# Editing a minibinder against a UXT-like protein

The target was a UXT-like protein from Bilateria, possibly a single domain of it. The binding site lay on helices from the two ends of its chain.

Target sequence: MENKSAKILEFEKFVNEKLRTDLKLVLDEQDAVYSEMAEYLQVKDTIEKLTAANPSGQIKKFQTKVDLGCNFYANAMVDDPSKIFISIGFGFYLQMKLDEALKFIDKKVKILNQNAEELSQKASEIKANIKFVLEGLKEMQNLEFKDKNEKQNLFV

Starting binder, 68 residues: SESEEDAEILLEFFRFMLSMASSKEKRKRVLENFKELARYLGDSGDLSEEEVEELEEEFEEEFEEAEQ

Predicted starting complex, target first:
């Protein structure tokens, strides 16, 4: 009706667009954390299977297929499977014994899980604010709808 | 100046939502939600810490006046 209503709707649009953008960023970051965690857990699973296949504790060289992309594979020989290169973040890799890698992975997964929990709490806060703003917009829309219906009923 | 205008619009939206609340419990929920929203906007940098504090004081004053 007045310039006052237009300002309120402008702020509601600003807050809603801000909050929805922030939520997408938090959810995208959470997805990245879960993807990294899944990669570490797959490495852990591989190490545990490799160790179980060689219960003497001495893991023999073996041949495997290396994915070159686009479903191309190359045969490769793993000459010394007692150590692996594992990502430690920031694009760096560190060579470790298999038992050291398991300990590192367990610690890293714990940290990643804590980060995911923090992001989940942040997402819940943003969702609560979005829900609150949308309830206000719904009430404003309901008042305008009632005014139009009352005018129509008055003439019917 | 831009954040000052945003703070004024936020206060007008608060007054609207406060007037729509039919019970003291709903009005208190509106107060708490707007304080949380103002703090969120302060943490994100859209409002200054001073603007957040001023808004929270104004929200409390308007709430207390509505309860009289």

The binder's first helix rested on target F11, F132, G136, M140 and L143. Its second ran from target F132 toward L19 and D22, and a loop reached target K18. Nothing was measured in a laboratory: every structure was computed, and every effect was judged from a model's prediction of the interface. A script applied each round's edits to the current lead, the best binder so far.

## Round 1: L to F at position 10, N to V at position 33

Binder L10 had no steady contact, while N33 lay against target F132. Predicted affinity decreased. The model could not place the variant confidently, and neither edit could be blamed individually.

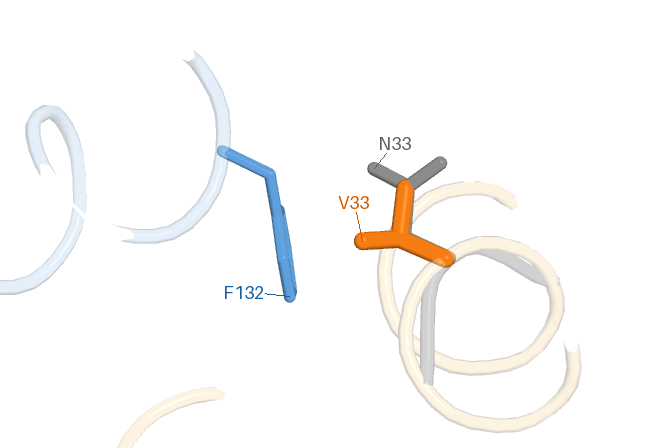
N to V at position 33 near target F132, overlaid on the earlier pose, with old side chains gray, new ones orange and target residues blue. Each close-up shows one of several predicted models, with close polar atoms joined by dashes; the text goes by what most predictions agree on, which may be fewer bonds.

## Round 2: I to N at position 9

Binder I9 packed against target F11. With asparagine there, predicted affinity fell sharply. No reliable pose emerged, perhaps because this version of the binder depended on a hydrophobic contact with that ring.

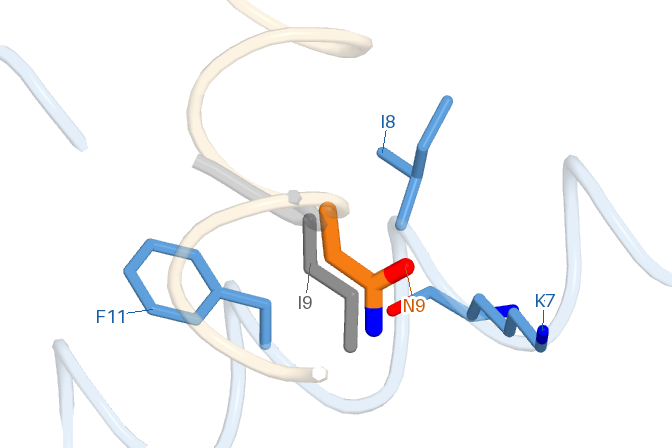
I to N at position 9, overlaid on the earlier pose, with target K7, I8 and F11.

## Round 3: N to G at position 33

Binder N33 pressed on target F132. The edit greatly increased predicted affinity, and this variant became the current lead. G33 only grazed F132, and binder M17 lost its contact with that ring. Glycine has no side chain, so it may have let the helix settle closer without burying a polar amide.

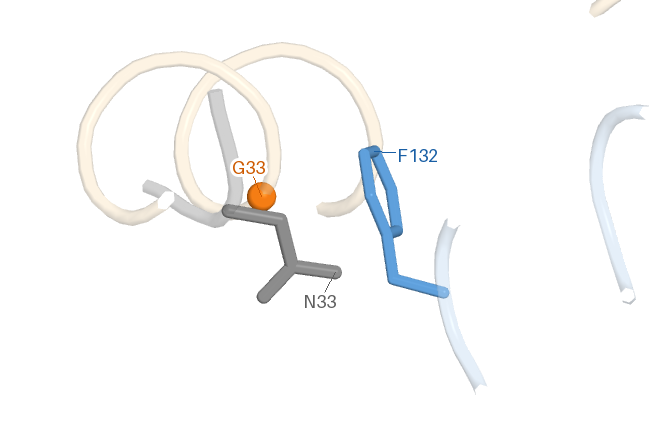
N to G at position 33 beside target F132.

## Round 4: L to N at position 10, F to L at 13, M to F at 20, G to F at 33

Binder L10 and F13 met target F11, with F13 also reaching I8 and M140. Binder M20 touched target L143, and G33 skimmed F132. This variant was far less likely to bind, by the model. Its pose was uncertain; lost hydrophobic packing or crowding at position 33 could have contributed.

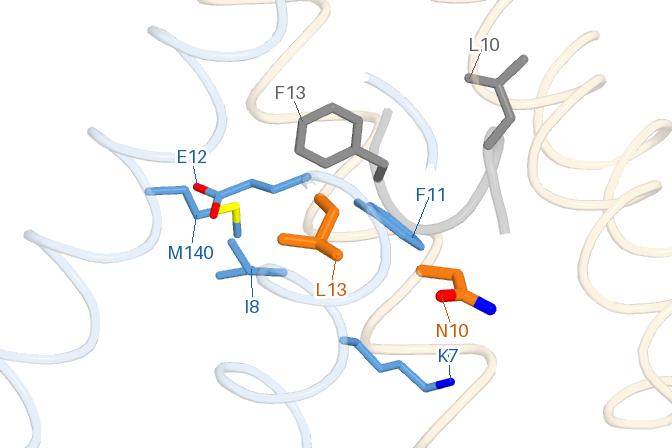
The edits at positions 10 and 13, with target I8, F11 and M140.

## Round 5: S to A at position 44

Binder S44 brushed target K18. Predicted affinity held steady. Alanine made no lasting contact, suggesting that the serine hydroxyl had contributed little.

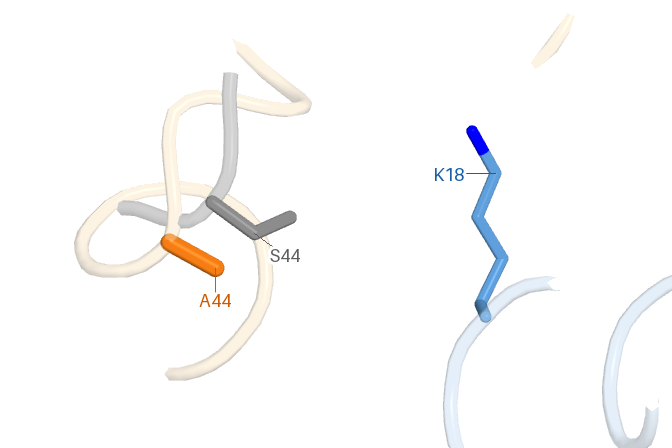
S to A at position 44 near target K18.

## Round 6: F to Y at position 16, E to K at position 36

Binder F16 lay on target I8 and M140, and E36 grazed target N129. Predicted affinity was essentially unchanged. Y16 kept M140 and exchanged I8 for K4, K36 remained marginal, and binder F13 gained target L137. These rearrangements apparently offered no net advantage.

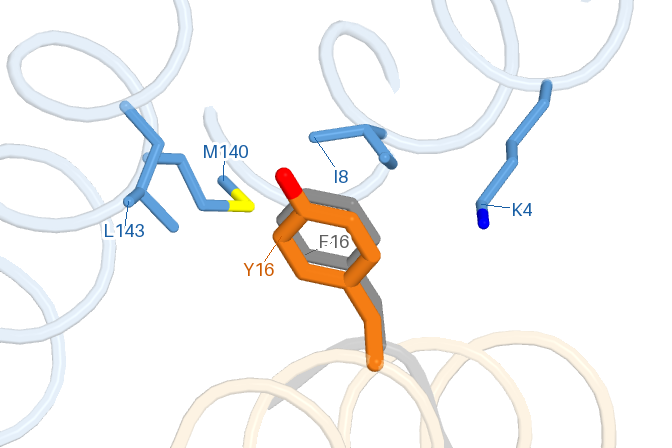
F to Y at position 16, with target K4, I8 and M140.

## Round 7: G to N at position 33, F to L at position 34

Binder G33 lightly touched target F132, and F34 packed against it. Predicted affinity dropped steeply. No dependable pose was found. Undoing round 3 could account for much of the loss, leaving the leucine's effect unclear.

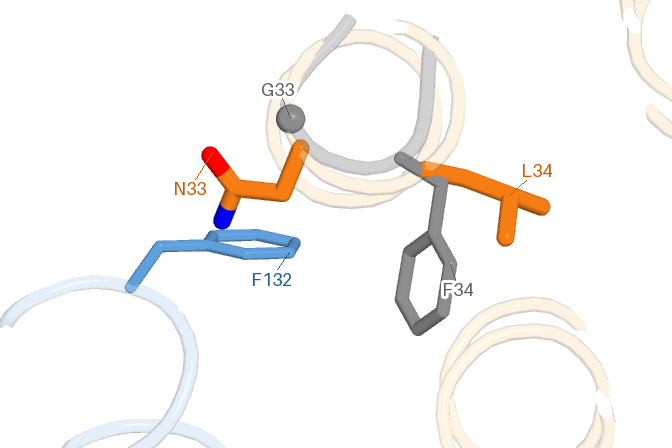
The edits at positions 33 and 34, overlaid on the earlier pose beside target F132.

## Round 8: M to R at position 17, G to N at position 33

Binder M17 covered target G136, while G33 skimmed F132. By the model, binding became much less likely. R17 formed a salt bridge with target E139, but the pose shifted. Binder M20, F34 and Y40 lost packing, and its acidic E2 and D6 approached target D22. The new bridge apparently could not offset these changes.

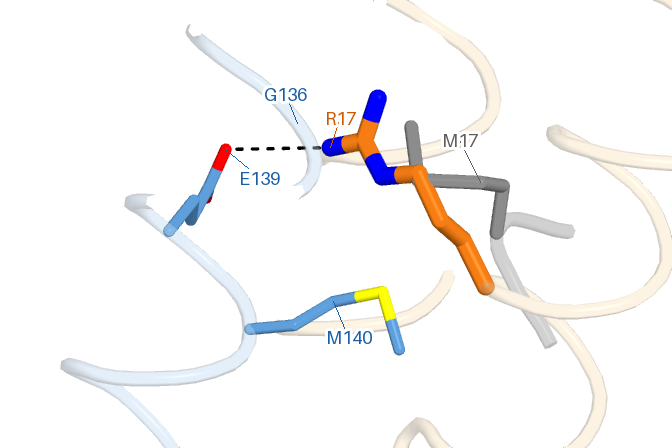
M to R at position 17, with target G136, E139 and M140.

## Round 9: I to R at position 9, L to M at position 41

Binder I9 rested on target F11, and L41 just reached K18. A large decrease in predicted affinity followed. R9 still packed on F11, while M41 had no steady partner. Placing a charge against the ring may have been costly, although the contacts did not settle the cause.

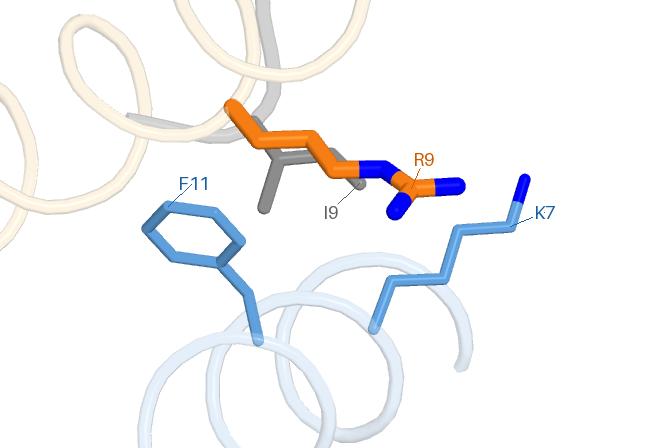
I to R at position 9, with target K7 and F11.

## Round 10: F to L at position 34, D to M at position 46

Binder F34 contacted target F132, and D46 formed a salt bridge with target K18. The model rated binding far less likely. It gave no trustworthy pose. Methionine cannot pair with lysine's charge, a plausible but unisolated cause.

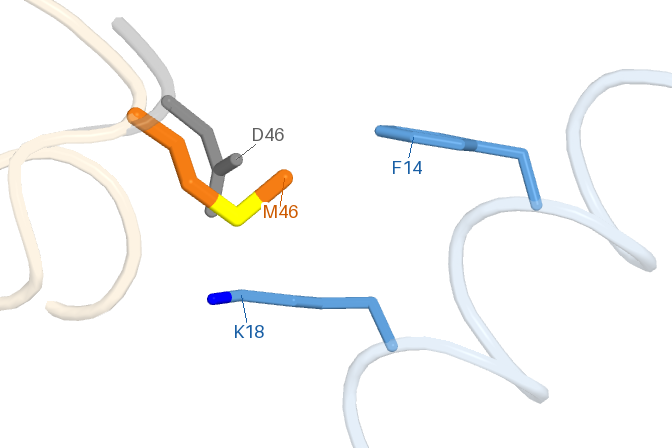
D to M at position 46, overlaid on the earlier pose, with target F14 and K18.

## Round 11: I to F at position 9, F to M at 13, L to Q at 37, D to S at 46

Binder I9 and F13 shared target F11, L37 lay on V15 and N129, and D46 paired with K18. Predicted affinity decreased greatly. The variant could not be placed reliably, possibly because hydrophobic packing and the salt bridge were disturbed together.

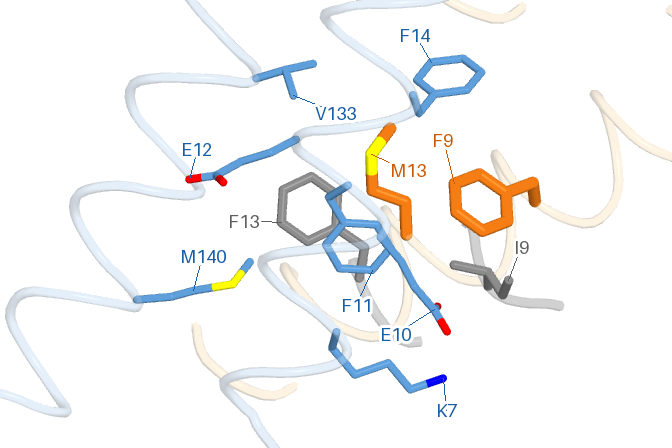
The edits at positions 9 and 13, with target F11, F14 and M140.

## Round 12: F to I at position 16, E to R at position 36

Binder F16 packed on target I8 and M140, while E36 hardly reached N129. Predicted affinity increased, and both edits entered the current lead. I16 contacted target K7 and M140, and R36 lightly touched A128, N129 and F132. A compact isoleucine or arginine's longer reach may have improved the fit; their effects were not separated.

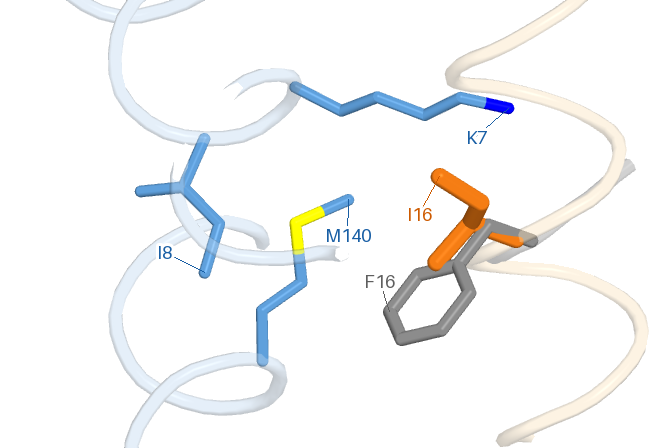
F to I at position 16, with target K7, I8 and M140.

## Round 13: E to R at position 5

Binder E5 had no stable partner on the target. Reversing its charge left predicted affinity about the same. R5 found no partner either, which probably explains the indifference.

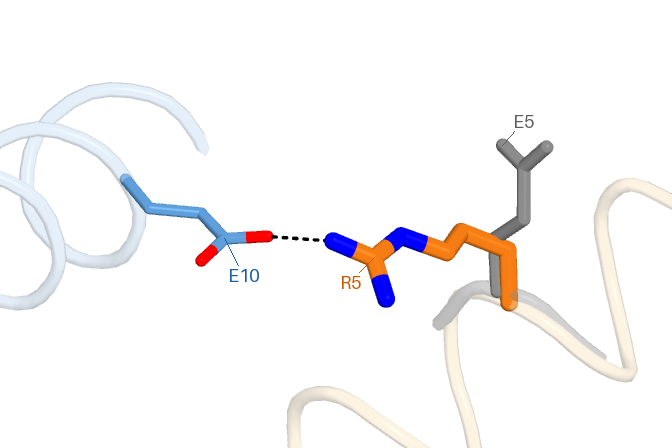
E to R at position 5, with target E10.

## Round 14: V to L at position 30

Binder V30 sat at the edge of target F132. The variant was about as likely to bind, by the model. L30 packed on the ring, and binder K26 gained a salt bridge with target E139. Why these additions brought no benefit was unclear.

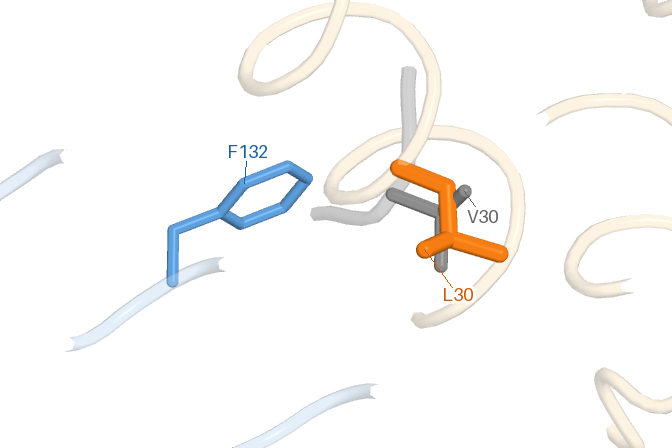
V to L at position 30 beside target F132.

## Round 15: I to N at position 9, F to L at 13, L to I at 18, S to T at 44

Binder I9 touched target E10 and F11, while F13 spanned F11, G136, L137 and M140. Binder L18 and S44 lacked steady contacts. Predicted affinity hardly moved. N9 and L13 both met target I8, while binder L37 lost target F14 and L19. Asparagine at position 9 was tolerated here, unlike in round 2, suggesting that its effect depended on the surrounding sequence.

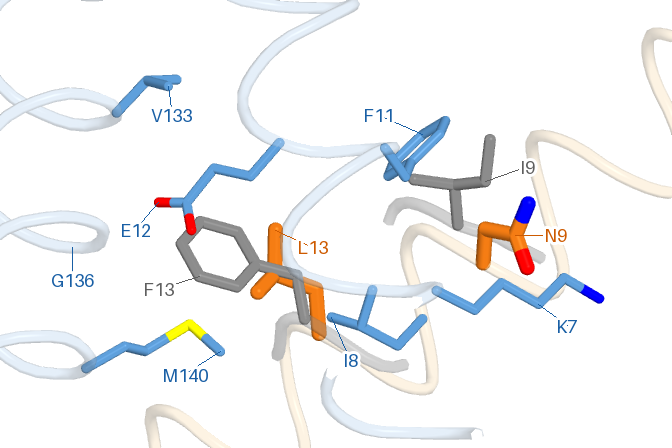
The edits at positions 9 and 13, with target I8, F11 and M140.

## Round 16: D to L at position 6, I to N at 9, F to L at 13, F to A at 34

Binder D6 had no steady contact, I9 and F13 shared target F11, and F34 met F132. The model judged this variant more likely to bind, making it the current lead.

L6 packed on target F14, and N9 hydrogen-bonded to K7 and E10. L13 covered target F11, V133, G136 and M140, while A34 retained F132. Binder R36 gained a hydrogen bond to the backbone of target A128. Since round 15 shared the edits at 9 and 13, the new hydrophobic contact at 6 or the smaller side chain at 34 may have made the difference.

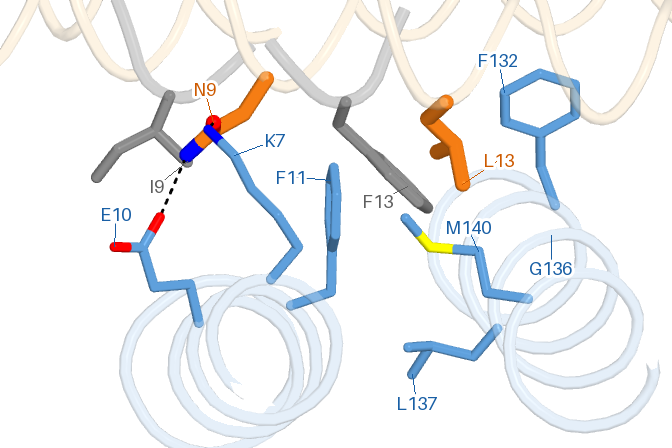
The edits at positions 9 and 13, with target K7, E10, F11 and M140.

## Round 17: L to F at position 37, L to Q at position 41

Both binder leucines touched target F14, and L37 also met N129 and F132. Predicted affinity declined sharply. Those contacts survived and F37 added target V133, but binder R36 lost its backbone hydrogen bond. The bulkier ring may have pushed the helices apart, or glutamine may have suited F14 poorly.

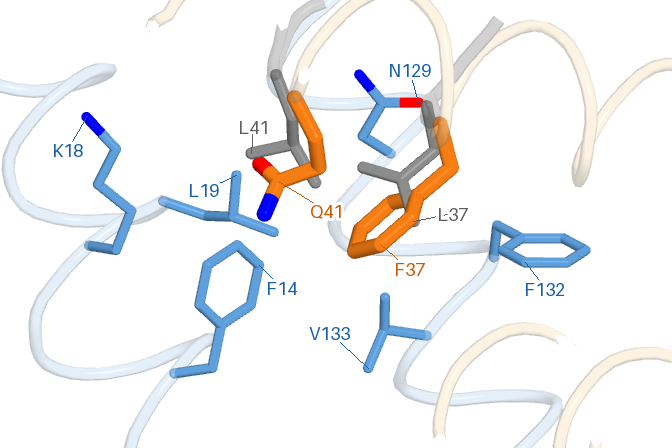
The edits at positions 37 and 41, with target F14, N129, F132 and V133.

## Round 18: D to E at position 46

Binder D46 was paired with target K18. Lengthening it made no appreciable difference to predicted affinity. E46 preserved the salt bridge, suggesting that charge mattered more than length.

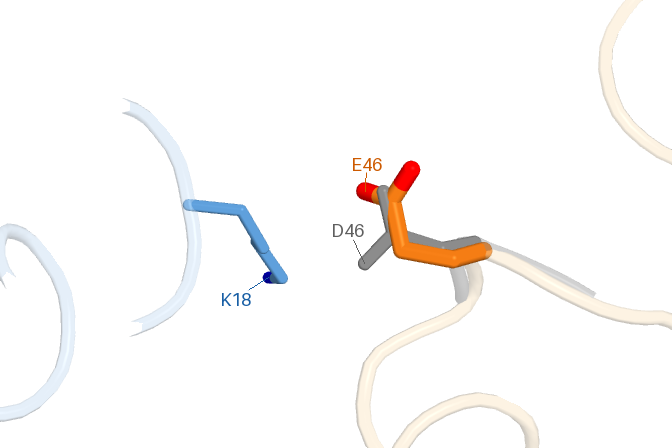
D to E at position 46 beside target K18.

## Round 19: L to I at position 13, G to T at 33, L to H at 37, Y to K at 40

Binder L13 sat between target F11 and M140, and G33 and L37 bordered F132. Binder Y40 packed on target L19 and I126 and hydrogen-bonded to D22. Binding was far less likely, by the model. No credible pose remained, perhaps through crowding at 33 combined with lost hydrophobic packing.

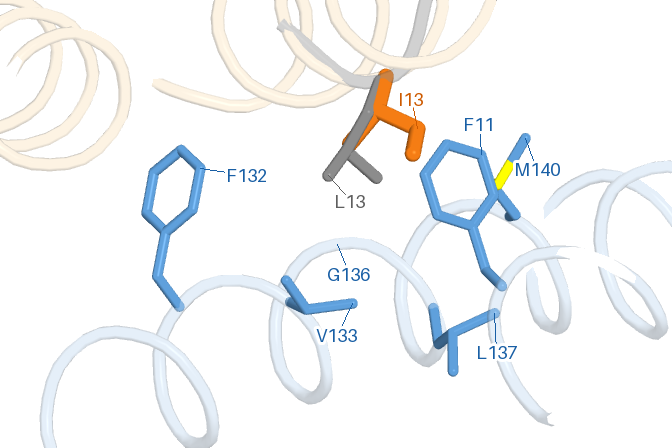
L to I at position 13, overlaid on the earlier pose, with target F11, V133 and M140.

## The resulting design

The round 16 design was best overall, carrying the edits from rounds 3, 12 and 16. Its modelled interface was confident, and its predicted affinity was far above that of the start.

Final sequence: SESEELAENLLELFRIMLSMASSKEKRKRVLEGAKRLARYLGDSGDLSEEEVEELEEEFEEEFEEAEQ

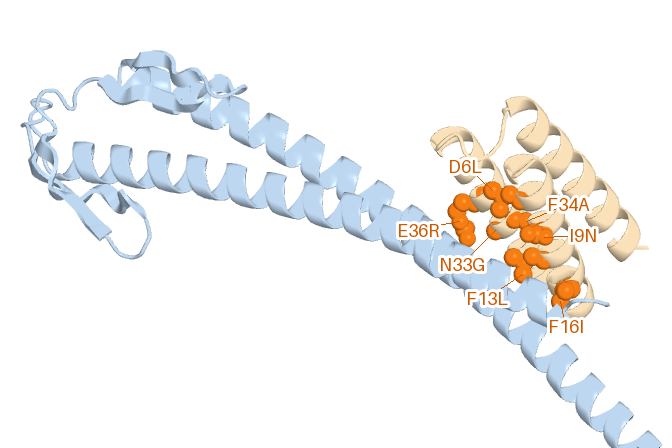
The final complex, with the target pale blue, the binder pale orange and changed side chains as orange spheres.

## What this target wants from a binder

The predictions favored little bulk beside target F132: glycine at binder position 33, the only edit that helped in isolation, and alanine at 34 as part of a group. They favored nonpolar side chains over the hydrophobic face, with binder L6, L37 and L41 on target F14, L13 on F11 and V133, I16 on M140, and M17 over G136.

Polar residues in the favored design had specific partners. Binder N9 bonded to target K7 and E10, R36 to A128 and N129, and Y40 to D22, while either acid at position 46 paired with K18.

The predictions argued against adding a side chain at 33, removing the charge at 46, or replacing L37, although most of that evidence came from combined edits. They also warned against assuming that an edit such as N9 transfers between sequences, or that extra contacts alone improve a design.